Shaping a minibinder for a thioesterase domain

The target is a thioesterase domain-containing protein from unclassified Desulfobacterales, possibly just one domain of it.

Target sequence: MDGFKTRRVIRLKETDGAGVIFFVNYFAFAHETYELFMEEIGYSLGRIIQQESFLLPIVHAESDYHRMLKLEDSITIVLNVSRIGRTSFTVVYDYFLEDEELAATVKTVHVCVDKTTLKKRPIPEELRQALEEYEKA

The starting minibinder has 71 residues: GIFSLRLVIDFDENGNPIARIEPLPIDNPEAQEKGDKIMERYEEKEKEGPVSIEEAAEFFEEFQSVYARAS

This is the structural model for those sequences.
């Protein structure tokens, strides 16, 4: 498994009364992974919000579910960038169980916008190059 | 696979999230039939207007219950 990785164990607060994960937590886990990833490549969300001239709002999300995640499951979330356009990029989060079985996939589409005008703008070259290091065909 | 479901989230003109469920075919006729019935109710709800994330979560849990018993 290539890509940016985080690991976690499913906890009771993230599950329903039967110990099966609430679906919203897939997105919460993806977002946490995204925050850590962006920090790792030098563009923490705090830096972007406070210092940069652009924002990277999410404009589309998809998720596919193949296996239920249950209380005390251990998972690895693998982040890859699947496509980098002029003004947008797609992030893919694959959720693997310990036996490497794919339980779910989350995809998010981000668009680079000017912070003041909110119009689309090109992804800054330095950010593009950092994203390219995680691009997977 | 045995459990296969797609959730799509887009945003309306006011920036509010809108959810849509797209069940994927499964290789289990009994589970597929039960899933189709849930999908019919989802589609009737969708005719009344955009489905909220909270409403989609309720349908998602129904699909999950049916597909879990088939797997």
């Amino acid at each position: 498994m290539d890509g940016f990785k985080t690991r976690r164990v499913i906890r009771l607060k993230e599950t329903d009364g039967a110990g099966v994960i609430f679906f919203v937590n897939y997105f919460a886990f993806a977002h946490e992974t995204y925050e850590l990833f962006m920090e790792e490549i030098g563009y923490s969300l705090g830096r972007i919000i406070q210092q940069e001239s652009f924002l990277l709002p999410i404009v589309h999300a998809e998720s596919d579910y193949h296996r239920m995640l249950k209380l005390e499951d251990s998972i690895t979330i693998v982040l890859n960038v699947s496509r980098i356009g002029r003004t947008s990029f797609t992030v893919v989060y694959d959720y693997f169980l310990e036996d490497e079985e794919l339980a779910a996939t989350v995809k998010t589409v981000h668009v680079c916008v000017d912070k003041t005008t909110l119009k689309k703008r090109p992804i800054p070259e330095e950010l593009r190059q950092a994203l390219e290091e995680y691009e997977k065909a | 696979g045995i459990f296969s479901l797609r959730l799509v989230i887009d945003f309306d003109e006011n920036g509010n999230p809108i959810a849509r469920i797209e069940p994927l075919p499964i290789d289990n006729p009994e589970a597929q039939e039960k899933g189709d019935k849930i999908m019919e109710r989802y589609e009737e709800k969708e005719k009344e207007g955009p489905v909220s994330i909270e409403e989609a979560a309720e349908f998602f849990e129904e699909f999950q219950s049916v597909y879990a018993r088939a797997s």

The target's site spans a strand from Val59 to Tyr65, helical Phe23, Tyr26 and Phe27, and neighboring loops. All structures and outcomes here are computed, not measured. Changed residues always belong to the binder, and the residues they touch to the target. Each variant is compared with the reference, the best design so far.

Problem. The starting design has no reliable pose. What do phenylalanine in place of Gln64 and lysine in place of Arg69, both on its second helix, do?

Solution. The modelled interface improves, and this becomes the reference. Phe64 packs against target Ile21, Phe23, Tyr26 and Tyr65, while Lys69 touches Val20 and forms a salt bridge with Asp16. The ring plausibly suits this hydrophobic patch, though either change could be responsible.

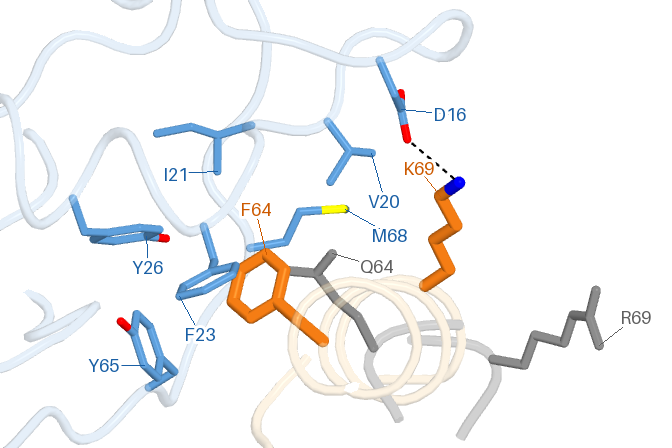
Phe64 and Lys69 near target Asp16, Phe23 and Tyr65, with old side chains gray, new ones orange and target residues blue. Dashes in these pictures mark polar contacts in a single prediction; some don't hold up in repeat predictions, and the text doesn't count them.

Problem. On the binder's first strand, Leu5 shares a backbone hydrogen bond with target Tyr65, and Val8 grazes His60, Ala61 and Glu62. What about glutamate in place of Leu5 and threonine in place of Val8?

Solution. The pair is expected to hurt greatly, and no dependable pose remains. A charge beside Tyr65 may disturb strand pairing.

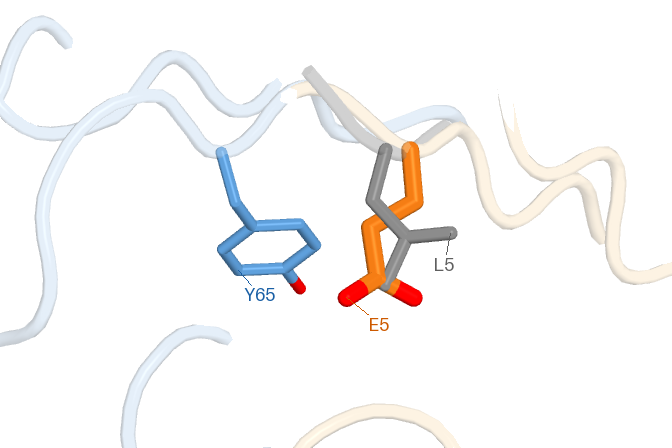
Glutamate in place of Leu5, with target Tyr65.

Problem. Helical Phe60 rests against target Phe23 and Tyr65. How does glutamine in its place fare?

Solution. It is predicted to impair binding, and the pose becomes uncertain. A polar amide probably suits these two rings poorly.

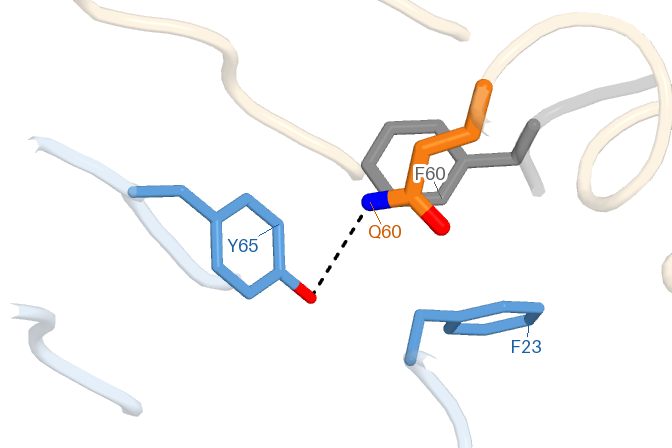
Glutamine in place of Phe60, with target Phe23 and Tyr65.

Problem. Strand residue Phe11 touches target Val59, and helical Ala57 touches Phe23. What follows from leucine in place of Phe11 and histidine in place of Ala57?

Solution. The modelled interface deteriorates, leaving no trustworthy pose. Histidine may crowd Phe23, or leucine may cover Val59 less well.

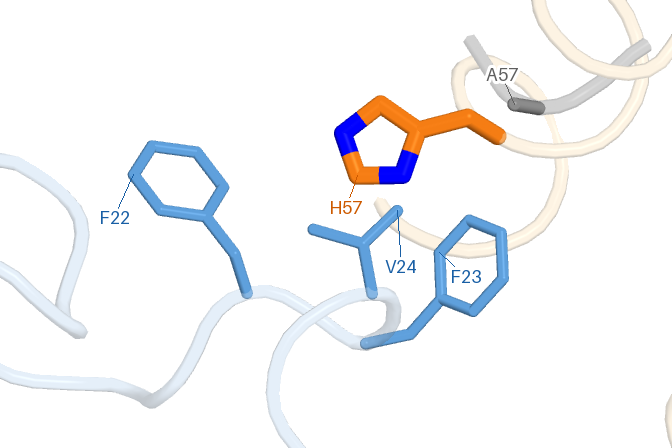
Histidine in place of Ala57, with target Phe22, Phe23 and Val24.

Problem. Helical Ile53 makes no lasting contact, while Phe60 meets target Phe23 and Tyr65. What about leucine in place of Ile53 and methionine in place of Phe60?

Solution. Together they are expected to enhance affinity, and both are kept. Met60 retains both partners, and Leu53 has no regular one. Binder Phe3 and Phe64 gain Met68, and Ile9 gains Ala61, although Lys69 loses its contacts and Phe64 loses Ile21. Flexible methionine may let the surfaces settle differently.

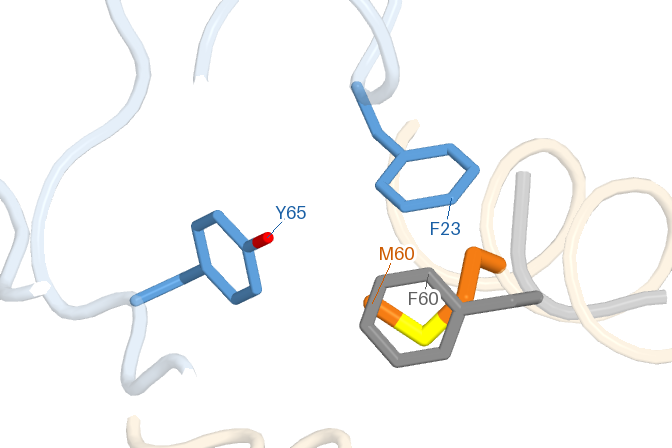
Methionine in place of Phe60, with target Phe23 and Tyr65.

Problem. Loop residue Ile2 touches target Arg67, helical Glu61 touches Phe22 and hydrogen-bonds to Phe23's backbone, and terminal Ser71 brushes Met68 and Lys70. What do proline in place of Ile2, aspartate in place of Glu61 and glutamine in place of Ser71 do?

Solution. They are predicted to improve binding, and all three enter the reference. Pro2 only skims His66, Asp61 keeps glutamate's contacts, and Gln71 packs against Met68 and hydrogen-bonds to its backbone. Binder Ile9 adds a hydrogen bond to His60, and Phe64 regains Ile21. No single change can be credited.

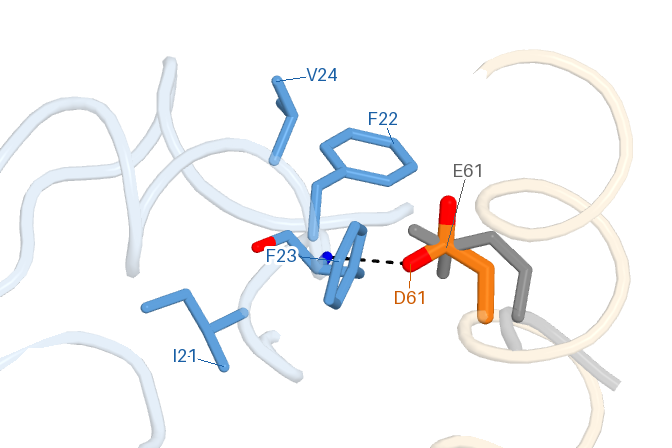
Aspartate in place of Glu61, with target Phe22 and Phe23.

Problem. Val8 lightly touches target His60, Ala61 and Glu62. What does serine in its place do?

Solution. Predicted binding is essentially unchanged, so valine stays. Serine grazes the same residues, suggesting that this side chain matters little and that Glu5 was the likelier trouble earlier.

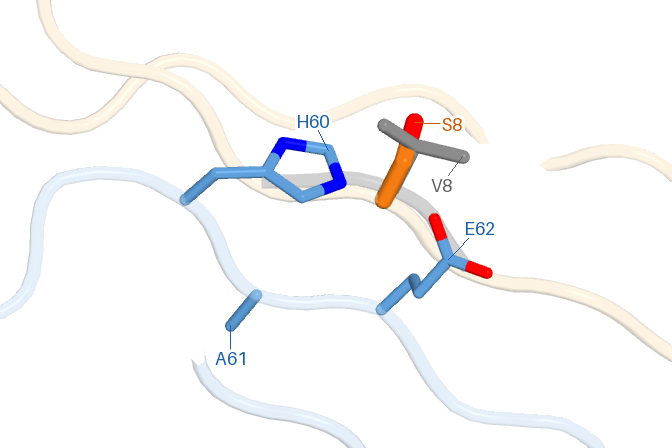
Serine in place of Val8, with target His60, Ala61 and Glu62.

Problem. Strand residue Asp10 hydrogen-bonds to target His60, and Phe64 contacts Ile21, Phe22, Phe23, Tyr26, Tyr65 and Met68. What about phenylalanine in place of Asp10 and methionine in place of Phe64?

Solution. The modelled interface deteriorates sharply. Phe10 loses the hydrogen bond, and Met64 misses Ile21 and Phe22. Either loss could explain the result.

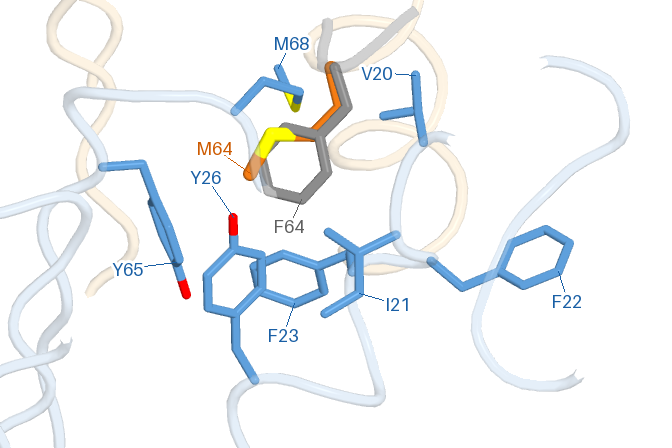
Methionine in place of Phe64, with target Ile21, Phe22, Phe23 and Tyr65.

Problem. Ile9 packs against target Phe27 and Ala61, and its backbone bonds to His60 and Ala61. How does glutamate in its place fare?

Solution. It is expected to reduce affinity. The backbone bonds survive, but the Phe27 contact goes, as does binder Phe11's contact with Ile58. Strand pairing here apparently benefits from hydrophobic packing too.

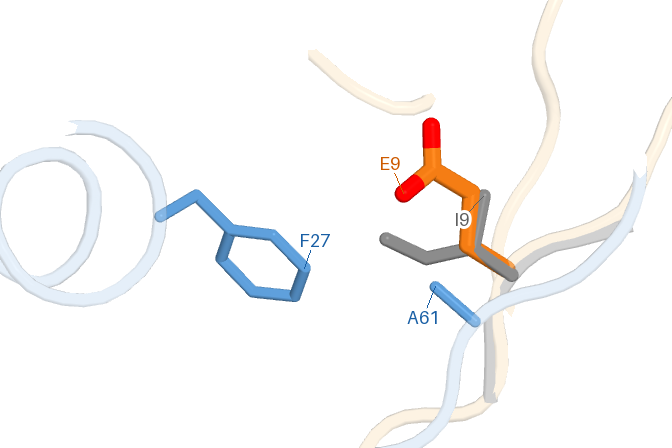
Glutamate in place of Ile9, with target Phe27 and Ala61.

Problem. Gln71 packs against target Met68 and bonds to its backbone. What happens with serine in its place?

Solution. The prediction hardly moves, and glutamine stays. Serine merely brushes Met68 and Lys70, so the hydrogen bond seems dispensable, perhaps because chain ends are mobile.

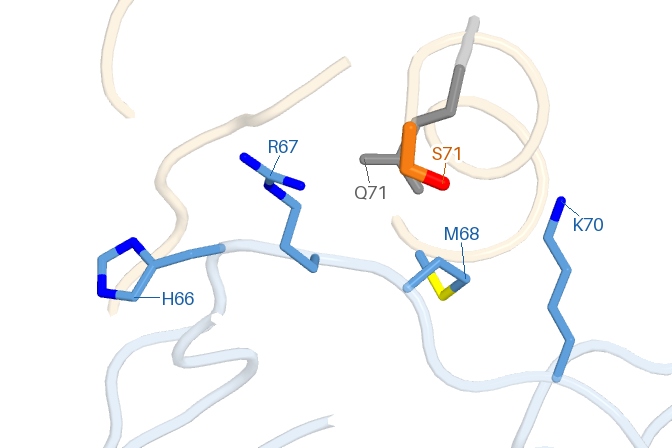
Serine in place of Gln71, with target Met68 and Lys70.

Problem. Met60 touches target Phe23 and Tyr65, Asp61 meets Phe22 and Phe23, and Phe64 spans the hydrophobic patch. What about phenylalanine in place of Met60, glutamate in place of Asp61 and glutamine in place of Phe64?

Solution. This is predicted to impair binding severely. Phe60 keeps its partners, but Glu61 approaches like-charged Asp16. Gln64 leaves the target's rings, touching Val20 and Met68 and bonding to Ile21's backbone. Lost aromatic packing is the likeliest cause, since Phe60 and Glu61 both served in earlier references.

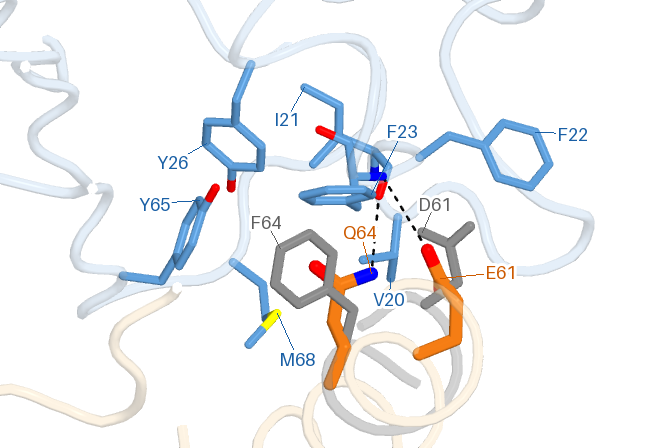
Glutamine in place of Phe64 and glutamate in place of Asp61, with target Ile21, Phe23 and Tyr65.

Problem. Asp10 bonds to target His60, and Phe64 lies against the hydrophobic patch. What do glutamate in place of Asp10 and tryptophan in place of Phe64 do?

Solution. They are expected to hurt badly. Glu10 touches His60 without a hydrogen bond. Trp64 keeps much of the patch and bonds to Ile21's backbone, but binder Ala57 loses Phe23 and Asp61 loses Phe22. The larger ring may displace the helix, though Glu10 could share the blame.

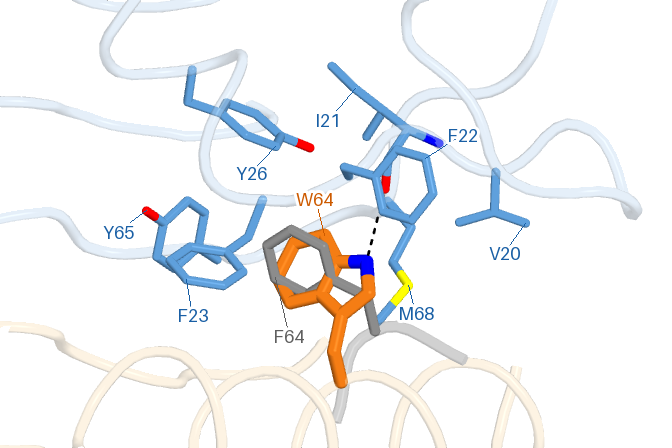
Tryptophan in place of Phe64, with target Ile21, Phe23, Tyr26 and Tyr65.

Problem. Pro2 skims target His66, and Gln71 holds Met68. What about glycine in place of Pro2 and serine in place of Gln71?

Solution. The modelled interface is about as good, and the reference stands. Gly2 grazes His66 and Arg67, while Ser71 has no lasting partner. Both positions appear tolerant.

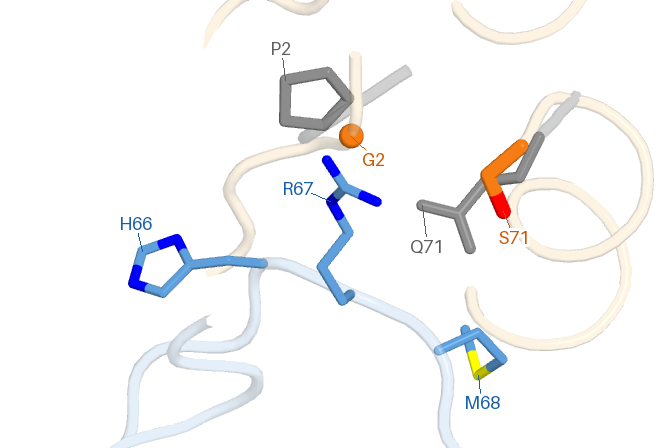
Serine in place of Gln71 and glycine in place of Pro2, with target His66, Arg67 and Met68.

Problem. Strand residue Ser4 brushes target Tyr65 and His66, while Asp61 touches Phe22 and bonds to Phe23's backbone. What follows from glycine in place of Ser4 and glutamate in place of Asp61?

Solution. Little difference in affinity is expected, and neither is kept. Gly4 grazes Tyr65, and Glu61 preserves the backbone bond, so either acid seems adequate.

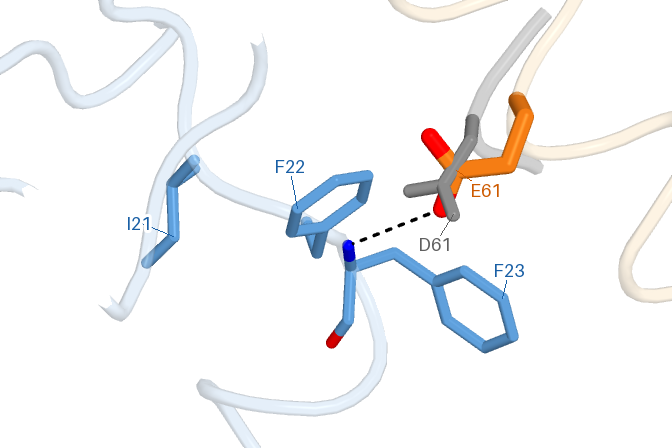
Glutamate in place of Asp61, with target Phe22 and Phe23.

Problem. Ser4 sits loosely beside target Tyr65 and His66. How does isoleucine in its place fare?

Solution. It is expected to help, giving a new reference. Ile4 packs against His66 and forms a backbone hydrogen bond with Tyr65. Beta-branched residues favor strands, so isoleucine may extend the pairing.

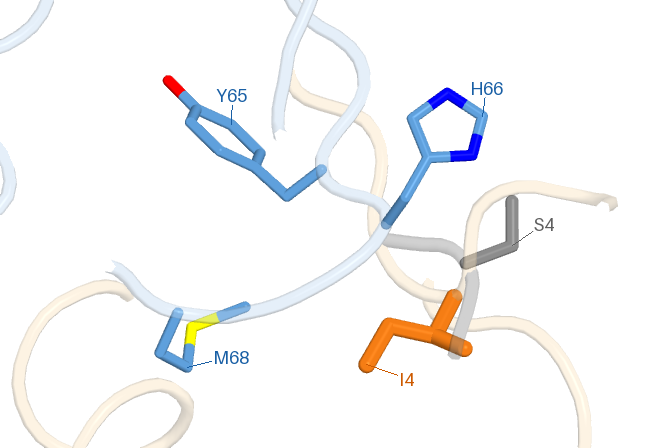
Isoleucine in place of Ser4, with target Tyr65 and His66.

Problem. Ile4 pairs with target Tyr65 and touches His66. What does tyrosine in its place do?

Solution. The modelled interface deteriorates. Tyr4 keeps the backbone bond and touches Tyr65, His66 and Met68, but binder Val8 loses Glu62 and Gln71 loses Lys70. Its bulk may shift the binder, though the contacts offer no clear explanation.

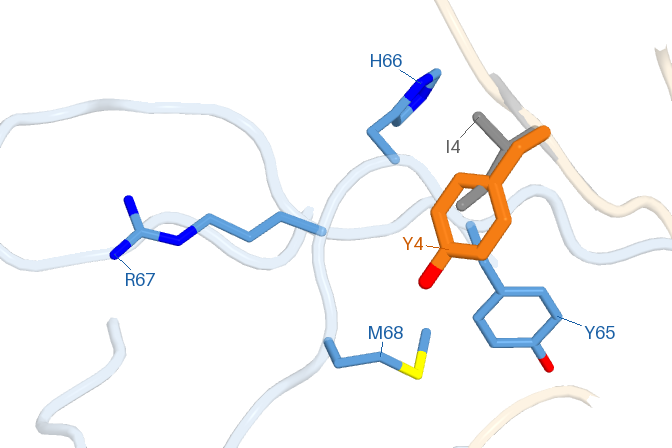
Tyrosine in place of Ile4, with target Tyr65, His66 and Met68.

Problem. Loop residue Phe3 lies against target Asp64 and His66. What about histidine in its place?

Solution. Predicted binding stays level, so phenylalanine remains. His3 keeps both partners and adds a backbone hydrogen bond to His66. Either ring seems to serve.

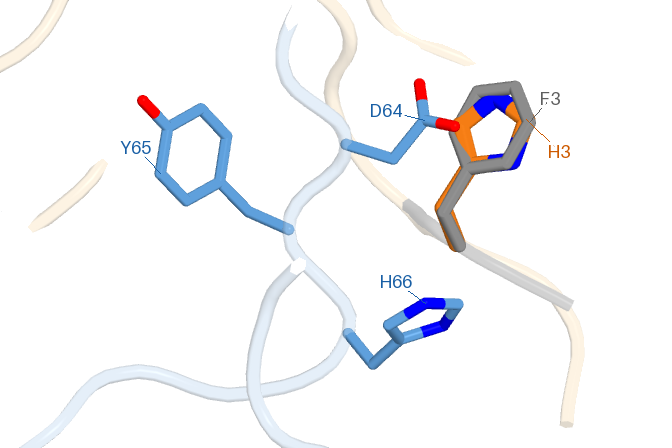
Histidine in place of Phe3, with target Asp64 and His66.

Problem. Met60 meets target Phe23 and Tyr65, while Gln71 touches Arg67, Met68 and Lys70. What do lysine in place of Met60 and methionine in place of Gln71 do?

Solution. They are expected to reduce affinity steeply, and no reliable pose survives. Position 71 tolerated serine, so a charge against the target's rings is the likelier cause.

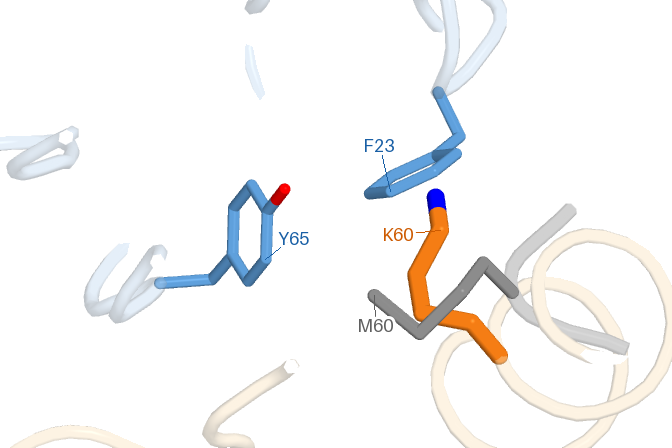
Lysine in place of Met60, with target Phe23 and Tyr65.

The best design is the variant that introduced Ile4, also carrying Pro2, Leu53, Met60, Asp61, Phe64, Lys69 and Gln71. Its modelled interface is confident and far better than the start's.

Final sequence: GPFILRLVIDFDENGNPIARIEPLPIDNPEAQEKGDKIMERYEEKEKEGPVSLEEAAEFMDEFFSVYAKAQ

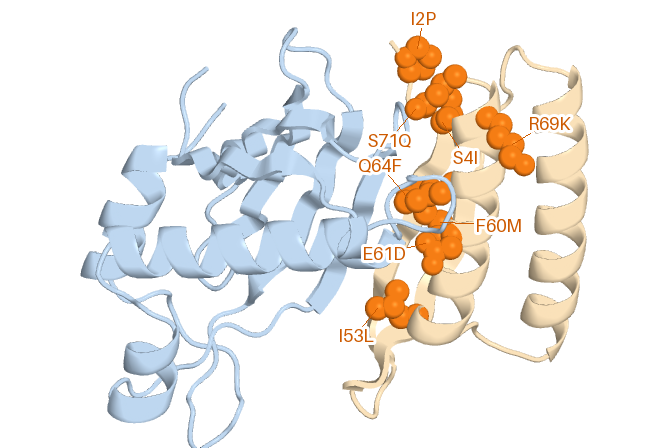
The final complex, with the target pale blue, the binder pale orange and side chains that differ from the start as orange spheres.

The predictions favor a binder strand paired with target Ala61 to Tyr65, carrying isoleucine at position 4, a hydrophobic residue at 9 and probably leucine at 5 and aspartate at 10. On the helix, they favor methionine or phenylalanine at 60 and phenylalanine at 64 against target Phe23 and Tyr65, with either acid at 61 and perhaps a small residue at 57. Binder positions 2, 3, 8 and 71 appear forgiving. They disfavor polar or charged side chains at 9 and 60, tyrosine at 4, and probably a charge at 5 or replacing Phe64, though those last changes were never tested alone.